The starting design is a 77-residue helical minibinder that rests its second and third helices against UPF0102 protein CK501_12195 from Halomonadaceae. All structures and outcomes here are a model's predictions, plausible but not verified by experiment.

Target sequence: MDTRSQGRHAETAGADYLESRGLRILERNFNCRAGEIDLIGHDGESLVFIEVRARQEDALVDGATSVDERKRRKLIRAARFYLHRNGLNDCFCRFDMLAVTITREHHYEFEWITNAFDATP

Starting binder: MLTEEEKRNRELAEEARRAIAEKFKELKEQGIKGRREVRRKTIKVLIKYFDKLHDVSEDLADAFEDEVDDKEEELLQ

The predicted pose of the binder on its target:
């Protein structure tokens, strides 16, 4: 299974998981010149920008992955562009991460990390 | 060719710096001190010049965003 196909499967499973947990998915794979956002949703109170990170179960690092500074800047920038394009500048927003662990049985385990970093788009 | 291109790039970068400096001067005069409100009021200038600078190079656009971040931190002190 190539990395690209694995990544798309993890994102799809992640989106399904998030919907089962009450997030309304508004957009997938938002792209603009400033960057990309894997998932954009709404939890009934806030607009949520979500980074999906997949890893194999046998990785040495515990559950959640961190978002490096460069990736974080691009995500915040893309979120600002999204808000402007959609006239949503007055919405409450947050940045979440969904850690997806691919188990040896080819199943997914999810850890939804709300407010993965503090930023104001 | 390089001279004309460099001149245009320098003029664009200077224009961007002036625009953001004027916007932050306005915010300071208005007494605006909330990060959310600052971000909301600067977004149009940021996007306008980020897009123009990105047409030249990603590095120039990133440097401009860094300058905007610096101005924001100066205001919020």
């Amino acid at each position: 299974m190539d990395t690209r196909s694995q990544g798309r499967h993890a994102e799809t499973a992640g989106a399904d998981y998030l919907e089962s947990r009450g997030l309304r998915i508004l957009e997938r794979n938002f792209n603009c010149r400033a960057g990309e956002i894997d998932l954009i949703g709404h939890d009934g109170e806030s607009l949520v920008f979500i980074e999906v990170r997949a890893r194999q179960e046998d990785a040495l690092v515990d559950g959640a992955t961190s978002v490096d500074e460069r990736k974080r800047r691009k995500l915040i920038r893309a979120a600002r562009f999204y808000l402007h394009r959609n006239g949503l500048n007055d919405c409450f927003c947050r940045f979440d991460m969904l850690a997806v662990t691919i188990t040896r049985e080819h199943h997914y385990e999810f850890e939804w990390i709300t407010n993965a970093f503090d930023a104001t788009p | 060719m390089l001279t004309e291109e460099e001149k245009r790039n320098r003029e664009l970068a200077e224009e961007a710096r002036r625009a953001i400096a004027e916007k932050f001067k306005e915010l300071k005069e208005q007494g605006i001190k909330g990060r959310r409100e600052v971000r909301r009021k600067t977004i149009k200038v940021l996007i306008k010049y980020f897009d123009k600078l990105h047409d030249v190079s990603e590095d120039l656009a990133d440097a401009f965003e860094d300058e905007v971040d610096d101005k924001e931190e100066e205001l919020l002190q």

On binder helix 2, Ile43, Ile47 and Phe50 cover a patch around the target's Phe81 and His84. Helix 3 presents a row of acidic side chains to the target's Arg73, Lys74 and Arg77.

The first mutant, R35T, is predicted to bind much tighter than the start. In helix 2, the binder's Arg35 only grazes target Thr120, whereas threonine packs against it. A compact, uncharged residue may simply fit better beside this arginine-rich target. This becomes the current lead.

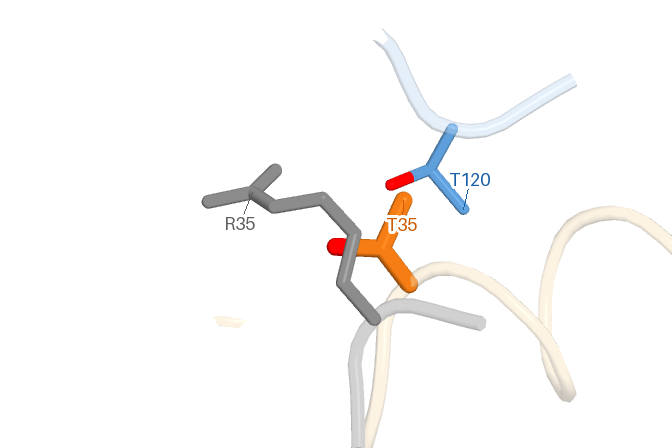
R35T beside target Thr120, with the old side chain gray, the new one orange and the target blue. Here and below, any dashes link polar atoms that lie close in one sampled model; the text follows the consensus of the predictions, so the two can differ.

The D55E mutant is predicted to lose a great deal of affinity, so Asp55 stays. This helix 2 aspartate forms a salt bridge with target Arg33, and with glutamate the model finds no reliable placement for the binder. The charge is unchanged, and the contacts don't explain so large a loss.

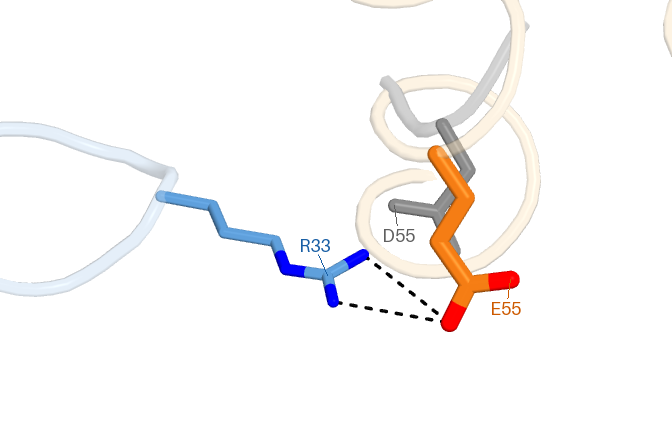
D55E near target Arg33.

Versus the current lead, E65G is expected to be the stronger binder. Glu65 in helix 3 packs against and pairs with target Arg73 and Arg77, while glycine offers just a backbone hydrogen bond to Arg77. The binder's Asp62 also lets go of that arginine, but its Asp66 and Asp69 pick it up, and its Asp70 reaches target Arg73. Removing the side chain plausibly makes room for these pairings. Gly65 is carried forward.

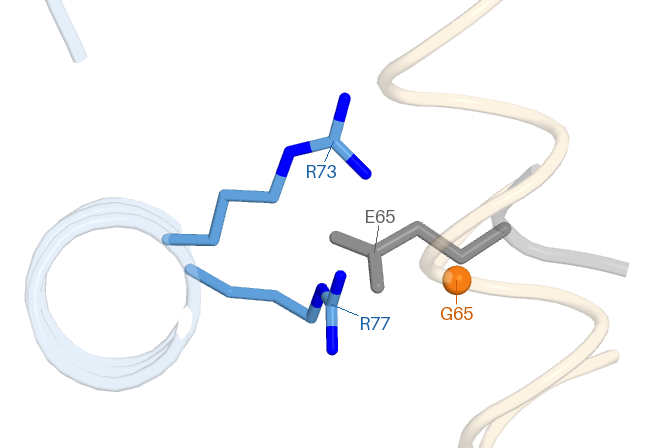
E65G with target Arg73 and Arg77.

With R40E, predicted engagement with the target holds steady. Arg40 in helix 2 has a salt bridge to target Asp90 and a hydrogen bond to the backbone of target Asn89. Glutamate keeps only the packing against Asn89 and puts like charges together, so those polar contacts seem to add little. The lead keeps Arg40.

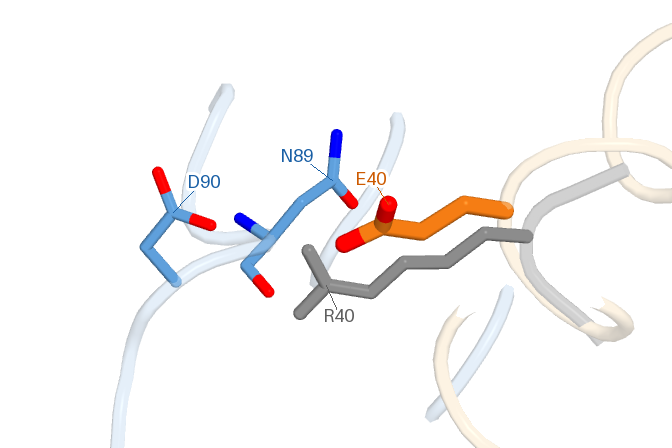
R40E with target Asn89 and Asp90.

In the presence of H54N, modelled binding appears unaffected. Histidine and asparagine both lean on target Arg33 from helix 2, suggesting that the ring is dispensable. The mutation is not adopted.

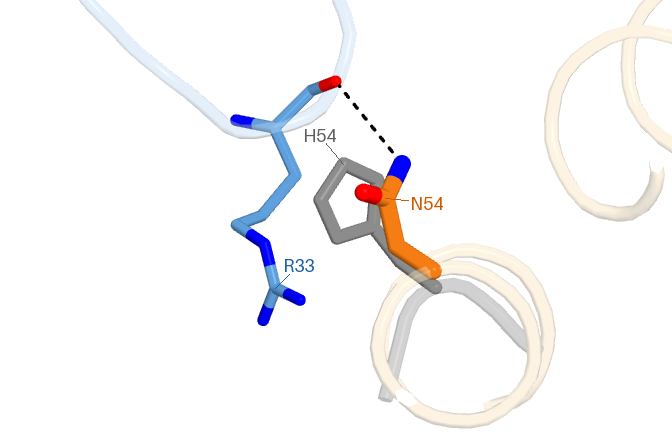
H54N next to target Arg33.

D55E comes up again, now on the Gly65 lead: no predicted gain, no loss. Glutamate preserves the salt bridge to target Arg33, and binder Asp62 gains one to target Arg70. Asp55 stays, but the contrast with the earlier attempt suggests that a mutation's cost depends on its background.

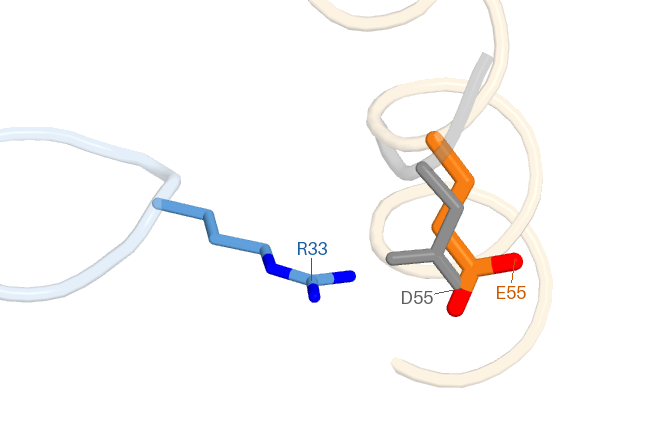
D55E and target Arg33.

D66E is predicted to be a looser binder than the current lead and is set aside. Asp66 in helix 3 pairs with target Arg77, and the longer glutamate reaches target Arg73 as well. The contacts don't account for the loss, a reminder that an added salt bridge need not help.

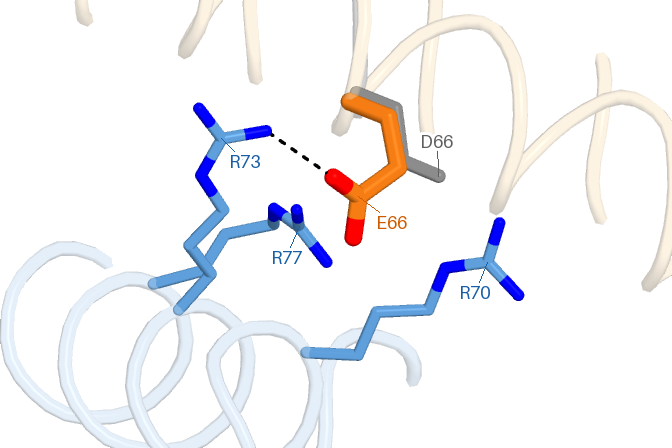
D66E among target Arg70, Arg73 and Arg77.

The mutant combining R39A, T42Q, D55Q and D70A is expected to lose affinity heavily. Binder Arg39 lies along target Arg80 and Pro121, making backbone-mediated hydrogen bonds with target Arg80 and Thr120; alanine retains only the Arg80 packing. Gln42 loses threonine's hydrogen bond to Arg80, while Gln55 and Ala70 give up salt bridges to target Arg33 and Arg73. No single mutation can be blamed, and none is kept.

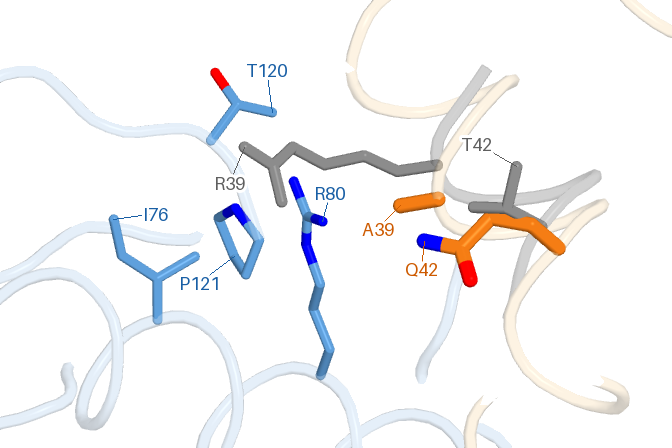
R39A and T42Q with target Ile76, Arg80, Thr120 and Pro121.

Against the current lead, the R39H, I47H, F50P and D62N mutant is predicted to be far weaker, and it is discarded. No dependable complex emerges. Binder Ile47 and Phe50 normally cover target Phe81, and binder Asp62 pairs with target Lys74. Proline may also distort helix 2, though its effect is not isolated.

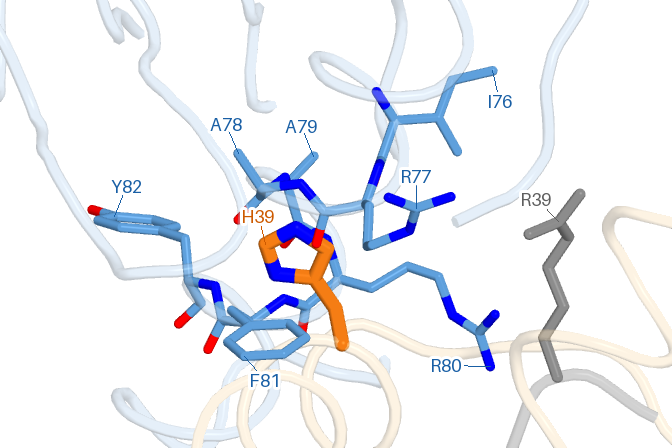
R39H, laid onto the earlier design's pose, near target Arg77, Arg80 and Phe81.

With T42I, K44E, F50E and E73R, computed engagement fades sharply, and the lead stands. The model cannot settle on a binding mode. Judging from the old contacts, Glu50 would put a charge against target Phe81, and Ile42 cannot hydrogen-bond to target Arg80 as threonine does. Reversing binder Glu73 would also turn its attraction to target Arg73 into repulsion.

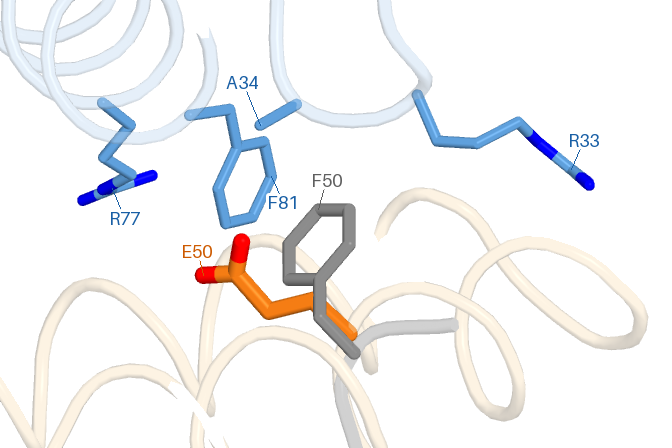
F50E with target Arg33, Ala34, Arg77 and Phe81.

With L46T alone, predicted binding is greatly diminished. Leu46 in helix 2 packs against target Phe81, but the shorter, more polar threonine makes no lasting contact. Binder Arg39 and Thr42 also lose their hydrogen bonds to target Arg80, and binder Phe50 leaves target Arg77. Leucine seems to help seat the whole helix, and it stays.

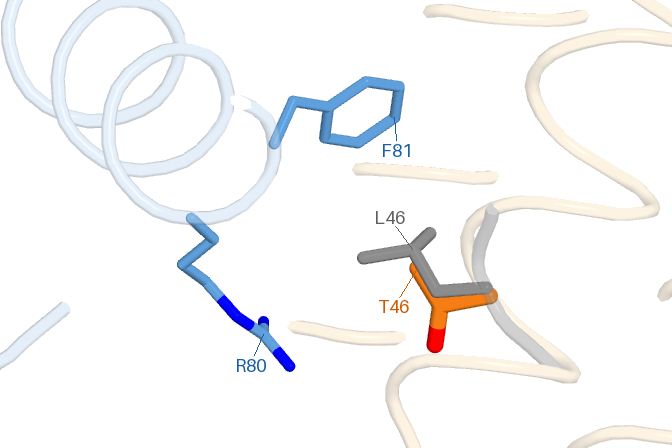
L46T with target Arg80 and Phe81.

The R40K, F50H, G65D and E72I mutant is one to drop, with far worse computed binding. Lys40 still pairs with target Asp90, and His50 still touches target Phe81, though with a more polar ring. Asp65 swaps glycine's hydrogen bond to target Arg77 for packing. Target Arg80 gains binder Asp69 as a partner but loses its salt bridge to Glu72 and its hydrogen bonds to helix 2. Any of these could contribute.

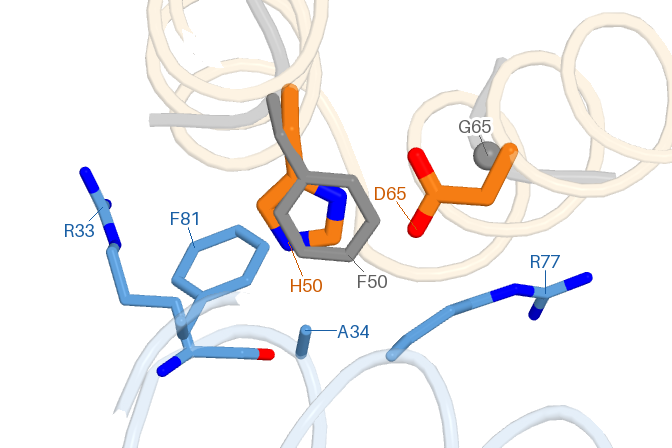
F50H and G65D with target Arg33, Ala34, Arg77 and Phe81.

Together, R40N, L46F, D55R and E73D are expected to make a looser binder and are not kept. Phe46 maintains contact with target Phe81 and adds target Arg77, but Asn40 hardly reaches the target's Asn89 loop. Arg55 faces target Arg33 with a like charge, and the shorter Asp73 loses target Arg73. Poorer charge matching is a reasonable guess at the cause.

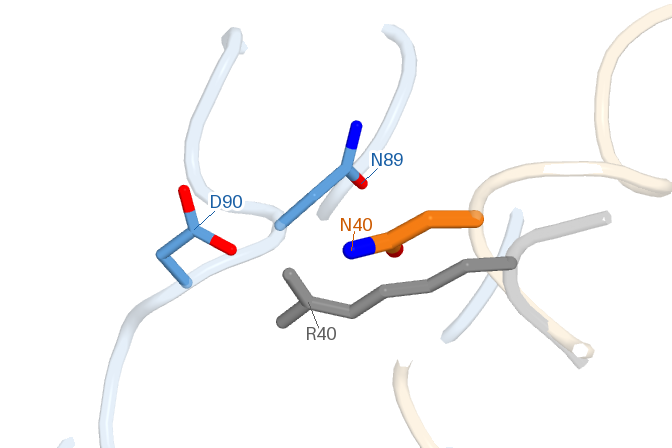
R40N with target Asn89 and Asp90.

The R36K, R40G, G65N and E72A mutant suffers a large predicted loss of affinity, leaving the lead unchanged. Lys36 preserves arginine's hydrogen bond to the backbone of target Asn89 and adds target Cys91. However, Gly40 abandons that loop, Ala72 cannot pair with target Arg80, and Asn65 presses on target Arg77 without glycine's hydrogen bond. Their shares of the loss can't be separated.

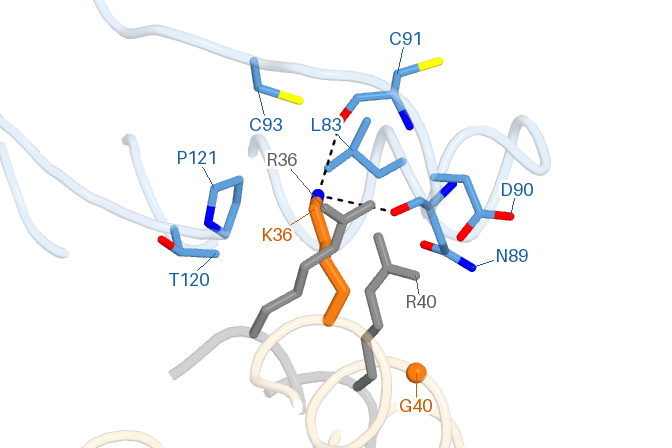
R36K and R40G near target Asn89, Asp90 and Cys91.

Compared with the current lead, the R40N, I43W, D55Y and D66E mutant is modelled as much weaker, so it is passed over. Binder Ile43 sits against target Arg80 and His84. Tryptophan reaches target Phe81 too, but binder Lys44 comes off His84, perhaps through crowding. Asn40 only brushes the target, Tyr55 forfeits the salt bridge to target Arg33, and D66E is already unfavorable alone.

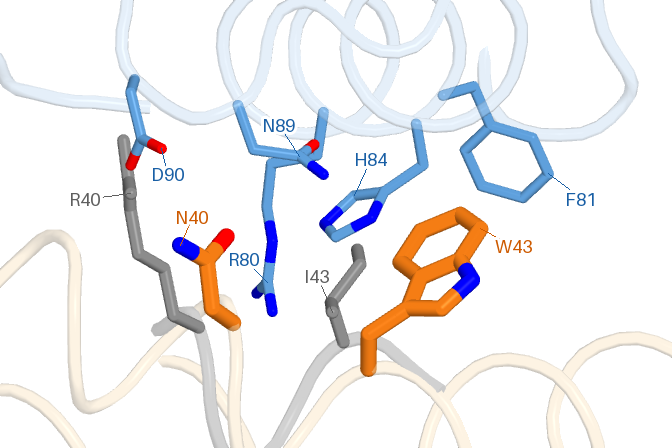
I43W and R40N with target Arg80, Phe81, His84, Asn89 and Asp90.

With K7I, R39K, F50I and A63D, engagement is predicted to intensify. In helix 3, Asp63 forms a salt bridge to target Arg70 where alanine had no stable contact. Lys39 keeps arginine's interactions and adds packing against target Thr120. Ile50 covers target Arg33, Ala34 and Phe81, though no longer Arg77, and position 7 in helix 1 stays off the interface. The new charge pair is a tempting explanation, but it is not tested alone. All four mutations enter the current lead.

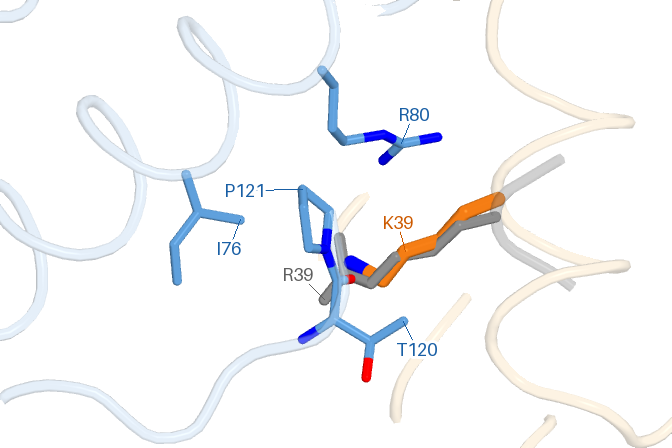
R39K with target Ile76, Arg80, Thr120 and Pro121.

In the presence of G65Q, modelled binding appears much diminished, and glycine stays. Glutamine packs against target Arg77 in place of the backbone hydrogen bond. Although binder Ile43 gains target Phe81, the binder's Lys44, Leu46 and Ile50 each lose packing. Since glutamate also does worse than glycine, a long side chain here may disturb how both helices sit.

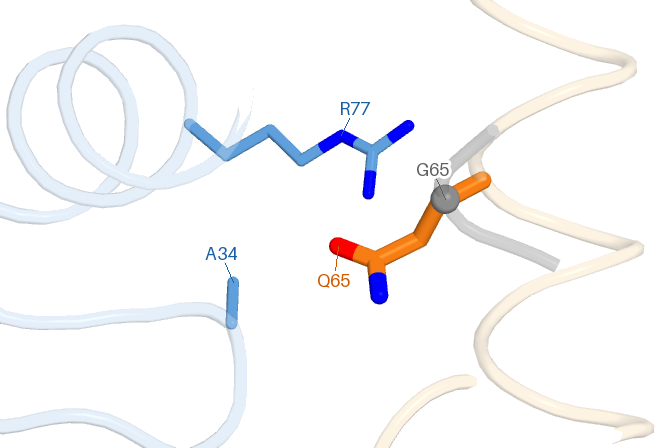
G65Q with target Ala34 and Arg77.

H54R is one to discard, as it is expected to bind far worse. Binder His54 rests on target Arg33, and the arginine mutant yields no convincing complex. Neutral asparagine is tolerated here on an earlier lead, so the trouble is plausibly arginine's charge or length.

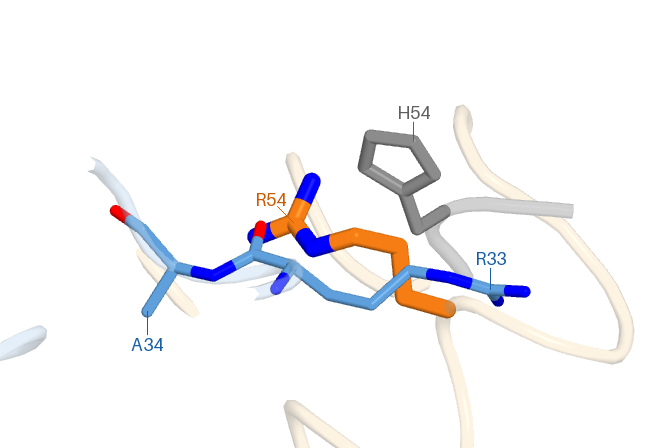
H54R, laid onto the earlier design's pose, near target Arg33 and Ala34.

The R36L, R40K, T42N and D66E mutant is predicted to be a much looser binder and is not adopted. In the lead, Arg36 and Arg40 hold the backbone of target Asn89, Thr42 bonds to target Arg80, and Asp66 pairs with target Arg70, Arg73 and Arg77. The mutant has no trustworthy docked structure to show which disruption matters.

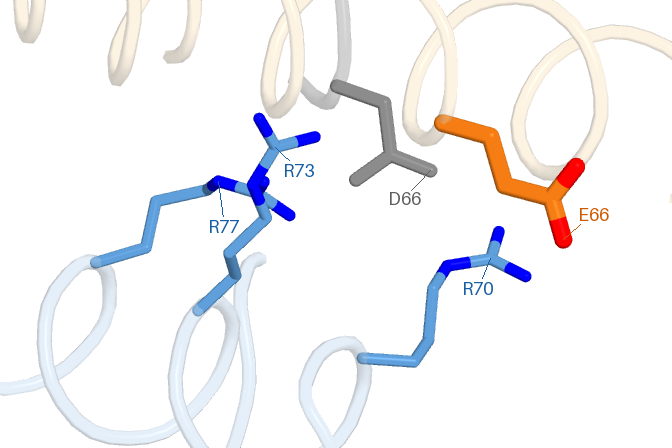
D66E, laid onto the earlier design's pose, among target Arg70, Arg73 and Arg77.

The best design overall carries K7I, R35T, R39K, F50I, A63D and E65G. It is predicted to bind far better than the start, with a confidently modelled interface.

Final binder: MLTEEEIRNRELAEEARRAIAEKFKELKEQGIKGTREVKRKTIKVLIKYIDKLHDVSEDLADDFGDEVDDKEEELLQ

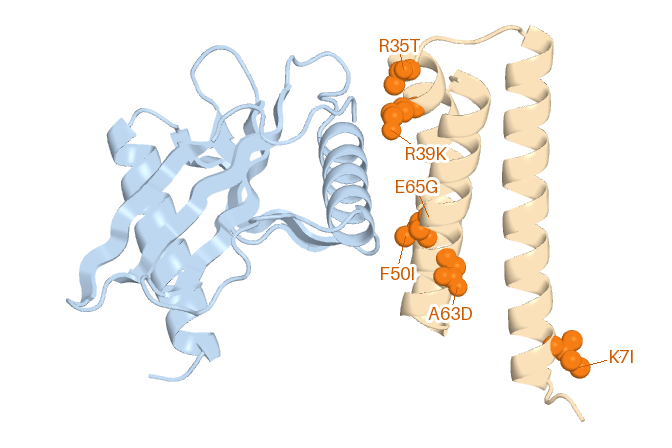
The final complex, with the target pale blue, the binder pale orange and side chains that differ from the start as orange spheres.

For this target, the predictions favor a hydrophobic strip on binder helix 2, made of Ile43, Leu46, Ile47 and Ile50, over the target's Phe81 and His84. Phenylalanine also serves at position 50. Around the strip, they favor threonine at 35 against target Thr120, lysine or arginine at 39 and threonine at 42 along target Arg80, and a neutral residue at 54 plus aspartate at 55 beside target Arg33. Position 40 tolerates even a charge reversal.

On helix 3, they favor aspartates at 62, 63, 66, 69 and 70 and glutamates at 72 and 73, facing the target's Arg70, Arg73, Lys74, Arg77 and Arg80, with glycine at binder position 65. The clearest things to avoid are a small polar residue at 46, arginine at 54, a long side chain at 65 and glutamate at 66. Polar residues or proline at 50 also look unfavorable, though that evidence comes only from combined mutations.